Scientist: What surface does this minibinder cover on its target, a putative MarR family transcriptional regulator from Finegoldia?

The target is: MDYNLINTELSQLLRETYRKTDALLAPISDKYGLTIMKVKTLFELGKNDDLTIGDIGVLVGMAGGNISNLCKALEKEGYVSRKRSEKDERIVTVRLTEKGKEIIENIVNEISEKYKKQIKLTNEEYNSIIKSLNLLNEKLNVELM

The starting binder, 63 residues long, is: MSFWDFFLIQLTLMETEKFEAMSREEKEKTMEDALREYYEANGFSTDGKAFRFLLYLLNKMIN

Colleague: A mostly helical one. The binder's first helix lies along the target's hydrophobic Leu24, Leu25, Phe43 and Ile111 and reaches Tyr126. Its third helix meets target Lys47, and its fourth covers target Gly46, Glu105 and Val108. Structures and binding outcomes alike are predictions from modeled complexes, not measurements.

Scientist: What does F3I+E15Q do in the first helix?

Colleague: Computed binding goes up, making this the best design so far. Binder Ile3 keeps the contact with target Phe43 and the backbone hydrogen bond to Glu44, and now also rests against Glu44 and Lys47. Binder Gln15 stays on target Lys116 but leaves Lys117 and Lys120. Either mutation could be responsible.

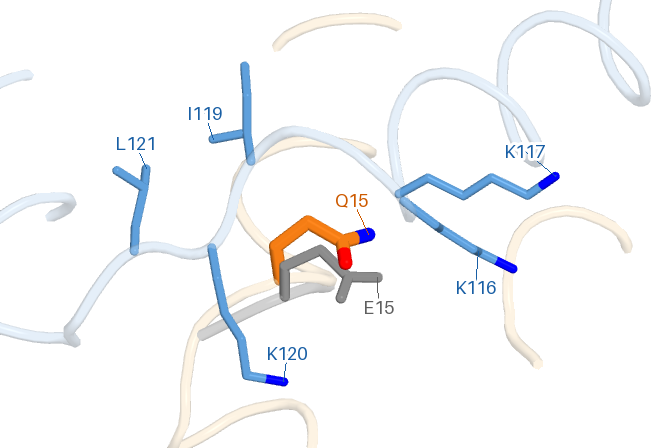
E15Q, with the old side chain gray, the new one orange, and target Lys116, Lys117 and Lys120 among the blue residues. Only one of the repeated predictions is pictured each time, with dashes for its possible hydrogen bonds; the text counts only contacts that most of the models share.

Scientist: Building on that, what about W4K+E17S?

Colleague: It is predicted to weaken binding and is dropped. Binder Lys4 bonds to target Thr21 and Asp22, but loses tryptophan's contacts with Phe43 and Ile111 and approaches the positive Lys40. Lost hydrophobic contact and repulsion may outweigh the new bonds, including one from binder Ser17, in the second helix, to target Asn123.

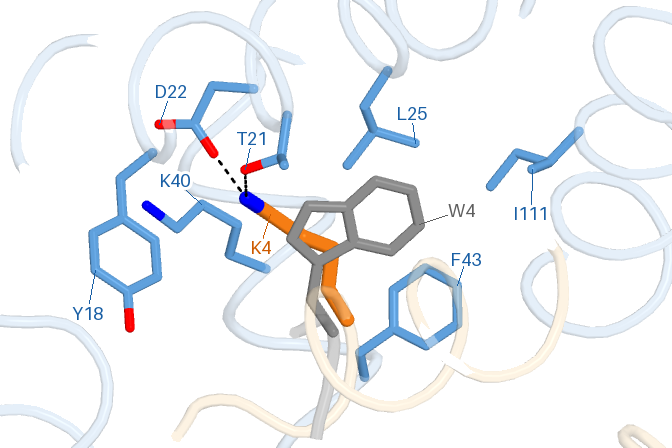
W4K beside target Thr21, Asp22, Lys40, Phe43 and Ile111.

Scientist: And W4F+L54M?

Colleague: This pair is computed to be favorable and carries forward. Binder Phe4 keeps a ring against target Leu25, Phe43 and Ile111, and adds Lys40. In the fourth helix, binder Met54 covers target Gly46 and Lys47 as leucine did. Both preserve hydrophobic character, which probably suits these sites, but neither earns the credit alone.

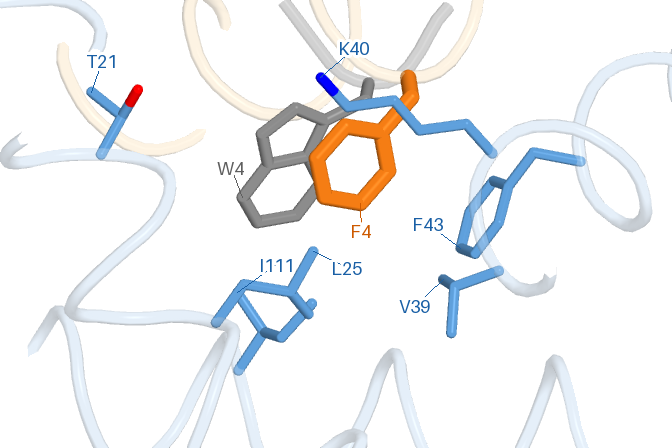
W4F among target Leu25, Lys40, Phe43 and Ile111.

Scientist: How does L13Y+T16S fare, around the end of the first helix?

Colleague: It is predicted to be harmless, without a gain, so it isn't kept. Binder Tyr13 meets target Tyr126 as leucine did. Binder Ser16, lacking threonine's methyl group, also stays on that tyrosine but loses target Leu121.

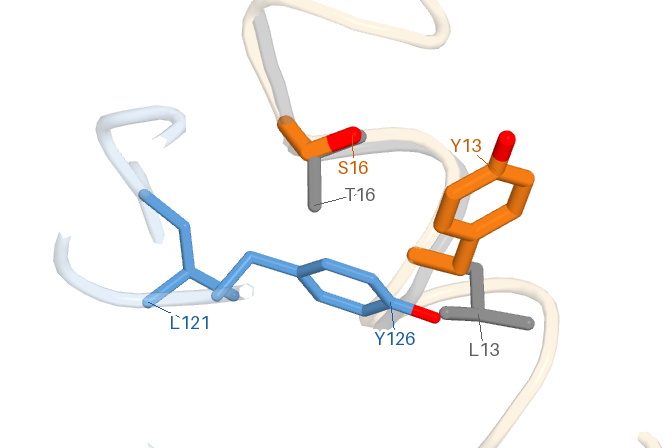
L13Y+T16S with target Leu121 and Tyr126.

Scientist: What happens with K18Y+Y56K+L57K?

Colleague: Computed binding goes down sharply, and the best design so far stands. Binder Tyr18 keeps the backbone bond to target Asn123. In the fourth helix, Lys56 loses tyrosine's hydrogen bond to target Glu105, while Lys57 forms a salt bridge with that glutamate. Lys57 also puts a charged side chain against the target's hydrophobic Val108, a plausible cost that this round doesn't isolate.

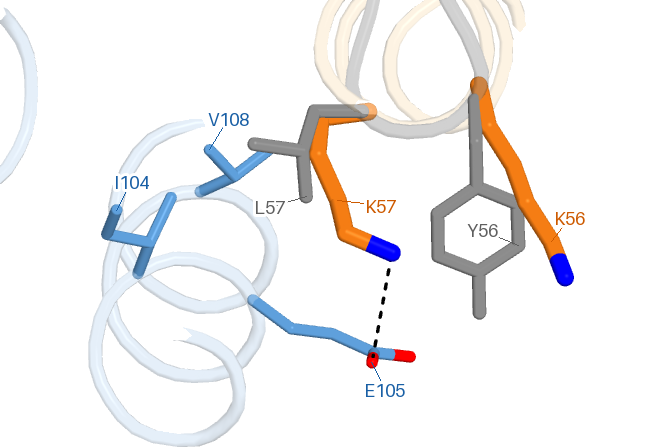
Y56K+L57K near target Ile104, Glu105 and Val108.

Scientist: And M54F+Y56F, in that same helix?

Colleague: The pair is computed to be unfavorable and is set aside. Binder Phe54 adds contact with target Phe43, but binder Phe56 has no hydroxyl to bond with target Glu105. The missing bond or the rigid bulk at position 54 could be the cause.

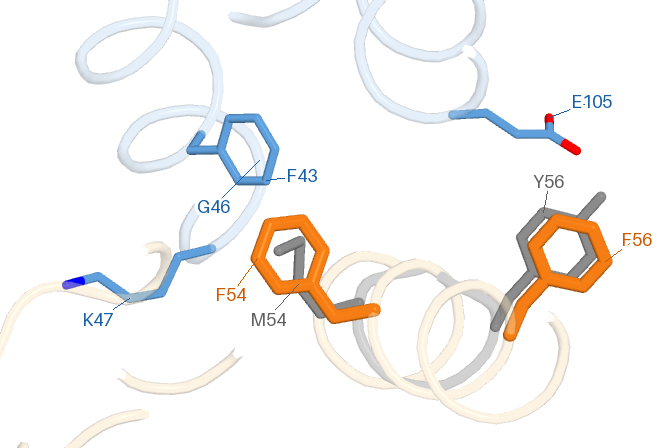
M54F+Y56F with target Phe43, Gly46, Lys47 and Glu105.

Scientist: What about F7M+L13Y+A50G?

Colleague: It is predicted to strengthen binding, and all three mutations stay. In the binder's first helix, Met7 keeps target Phe43 but leaves Val108, and Tyr13 remains on target Tyr126. In the fourth, Gly50 only grazes the target, as alanine did, while nearby Phe53 gains target Ile104. These contacts don't clearly explain the improvement.

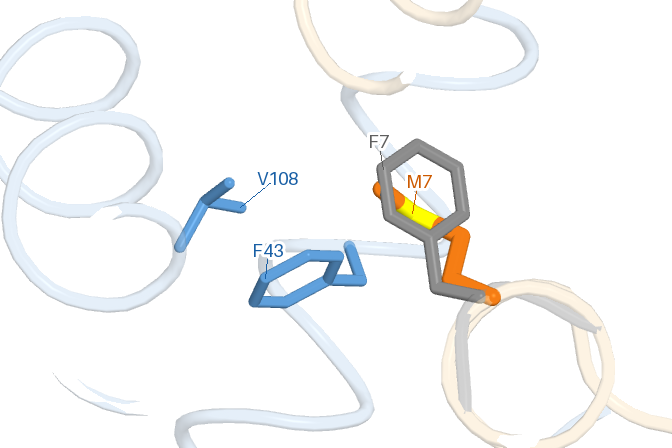
F7M beside target Phe43 and Val108.

Scientist: What does S2T+Q15N do?

Colleague: Computed binding is about level, so neither is kept. Binder Thr2, near the chain's start, remains marginal to the interface. Binder Asn15 hydrogen-bonds to the backbone of target Lys116 and Ile119 but loses Gln15's backbone bond with target Leu121, perhaps an even trade.

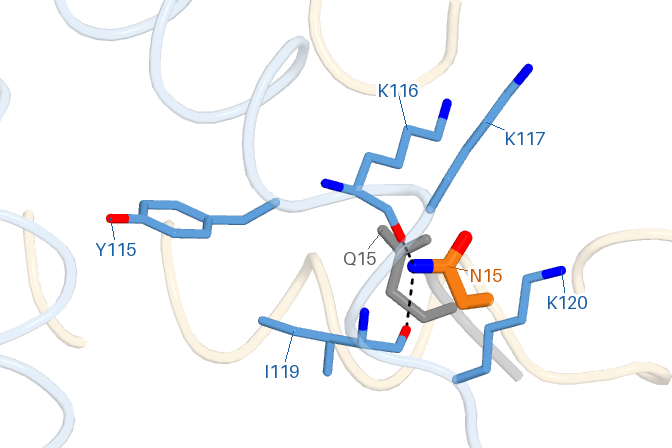
Q15N with target Lys116, Ile119 and Lys120.

Scientist: And I3V alone?

Colleague: It is predicted to be harmless, though Ile3 stays. Valine makes the same contacts with target Phe43, Glu44 and Lys47, suggesting that isoleucine's extra carbon is dispensable.

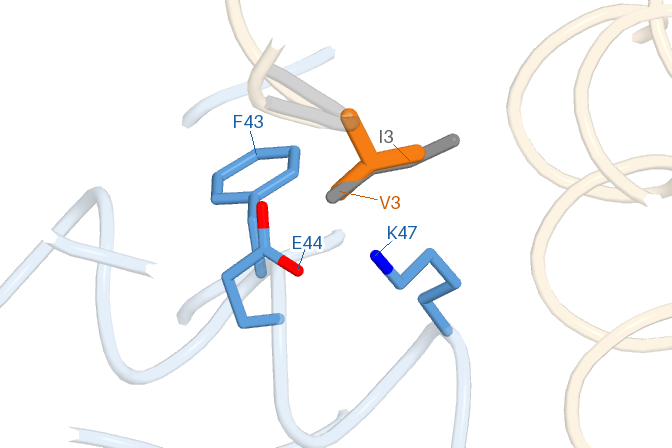
I3V against target Phe43, Glu44 and Lys47.

Scientist: How about K18E+Y56K?

Colleague: Computed binding hardly moves, and the pair is left out. Binder residue 18 bonds to target Asn123 through its backbone, which may be why reversing its charge is tolerated. Binder Lys56 this time replaces the hydrogen bond to target Glu105 with a salt bridge. That casts more suspicion on L57K in the earlier triple mutation.

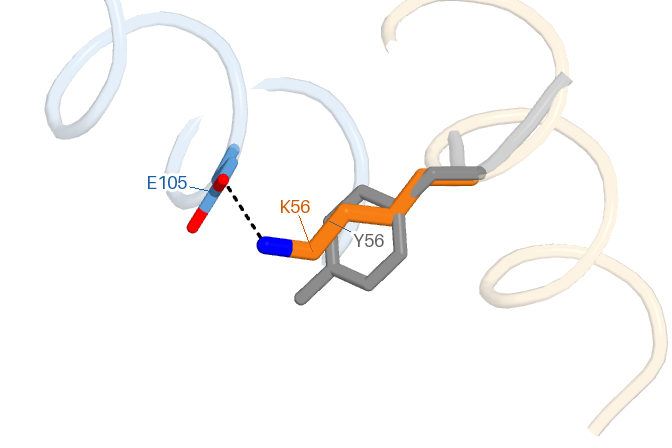
Y56K beside target Glu105.

Scientist: What comes of K18Q+Y39F+N63S?

Colleague: It is about as likely to bind, by the model, and isn't adopted. Binder Gln18 keeps the backbone bond to target Asn123, and the terminal Ser63 gains one to target Lys116. In the third helix, binder Phe39 loses tyrosine's hydrogen bond to the backbone of target Lys47 but still lies against that residue.

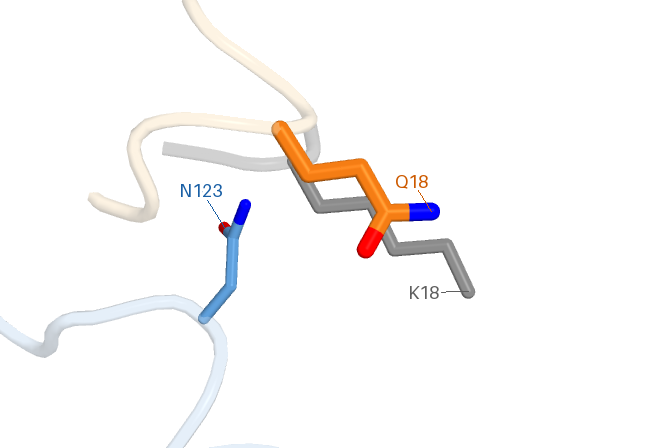
K18Q next to target Asn123.

Scientist: And S2N+Q15L+M54E?

Colleague: That design is far less likely to bind, by the model, and is discarded. It cannot be placed reliably on the target, so its contacts are unknown. Binder Ser2 was peripheral, whereas Gln15 lay against target Lys116 and Ile119, and Met54 against target Gly46 and Lys47. Burying a charge at position 54 might be costly, but that is conjecture.

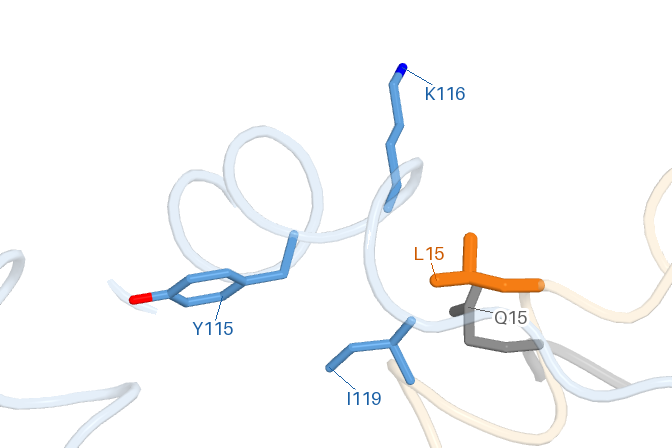
Q15L with target Tyr115, Lys116 and Ile119.

Scientist: What does T12I do in the first helix?

Colleague: It is predicted to be helpful and joins the best design so far. Binder Thr12 only brushed target Tyr115 and Leu121, whereas Ile12 settles against target Ile119. This mutation earns the credit alone, probably because a larger, nonpolar side chain suits that hydrophobic neighbor.

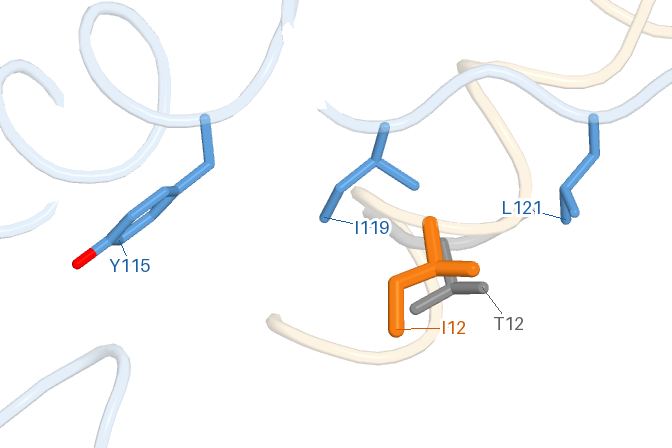
T12I among target Tyr115, Ile119 and Leu121.

Scientist: What about Y39Q+Y56R?

Colleague: Computed binding goes down, so both tyrosines stay. Binder Gln39 touches target Lys47 without the hydrogen bond, and binder Arg56 forms a salt bridge with target Glu105. Since Phe39 and a salt-bridging Lys56 were each tolerated in earlier rounds, losing the ring at position 39 is the likelier cause.

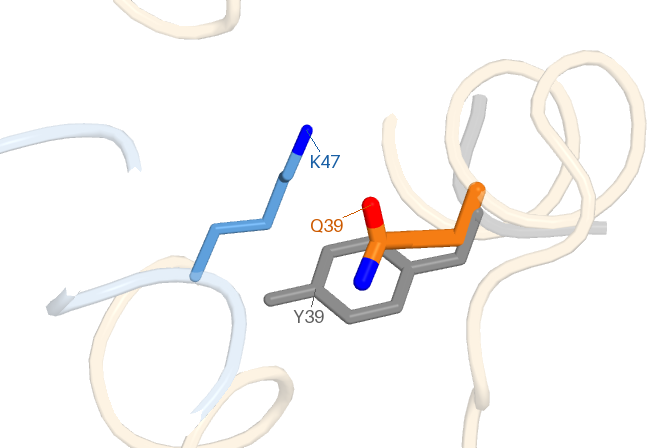
Y39Q beside target Lys47.

Scientist: And Q15N+F44L?

Colleague: This pair is predicted to be harmful and is dropped. Binder Asn15 again trades the bond with target Leu121 for others. In the loop before the fourth helix, binder Leu44 keeps target Asn48 but loses Lys47, and binder Ile3 also leaves target Glu44 and Lys47. Q15N was tolerated earlier, which points tentatively to F44L.

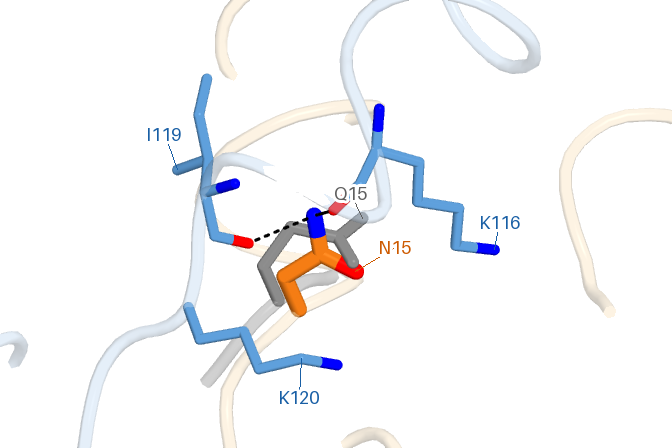
Q15N near target Lys116, Ile119 and Lys120.

Scientist: How does F44D+M61L fare?

Colleague: It is computed to be roughly neutral and isn't kept. Binder Asp44 forms a salt bridge with target Lys47 and a hydrogen bond with Asn48, possibly making up for the lost ring. In the fourth helix, binder Leu61 keeps target Val108, adding Ser112 and a backbone bond to Lys116.

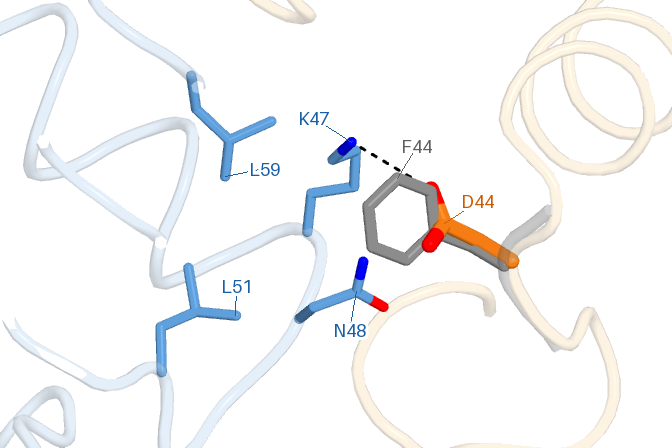
F44D with target Lys47 and Asn48.

Scientist: Which design is best overall?

Colleague: The one carrying F3I+W4F+F7M+T12I+L13Y+E15Q+A50G+L54M. By the model, it is far more likely to bind than the start, and its interface is predicted with confidence.

Its sequence is: MSIFDFMLIQLIYMQTEKFEAMSREEKEKTMEDALREYYEANGFSTDGKGFRFMLYLLNKMIN

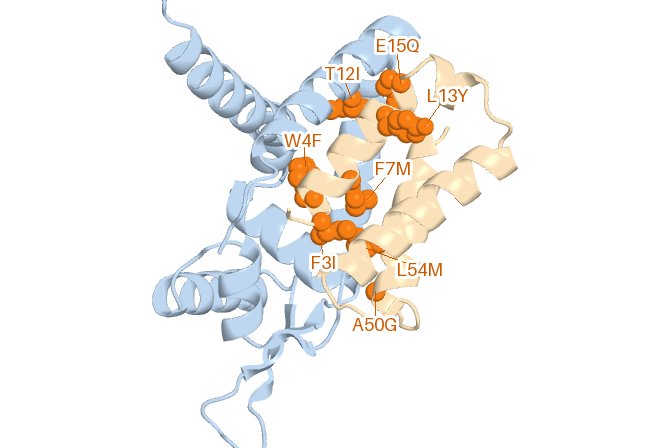
The whole final complex, with the target pale blue, the binder pale orange, and side chains that differ from the start as orange spheres.

Scientist: So what does this target want from a binder?

Colleague: The predictions favor a hydrophobic face on the binder's first helix: isoleucine or valine at 3, phenylalanine at 4 and methionine at 7 around target Phe43, with isoleucine at 12 against target Ile119. Around target Gly46 and Lys47, they favor an aromatic ring at binder position 39, methionine at 54, and a residue at 44 that engages the lysine, as phenylalanine and aspartate do. Target Glu105 appears to want a hydrogen bond or salt bridge from binder position 56, with leucine at 57 covering target Val108.

Binder position 18 accepts several polar side chains. The predictions argue against lysine at 4 or 57, glutamate at 54, glutamine at 39 and leucine at 44, though each of those warnings comes from a round with other mutations present.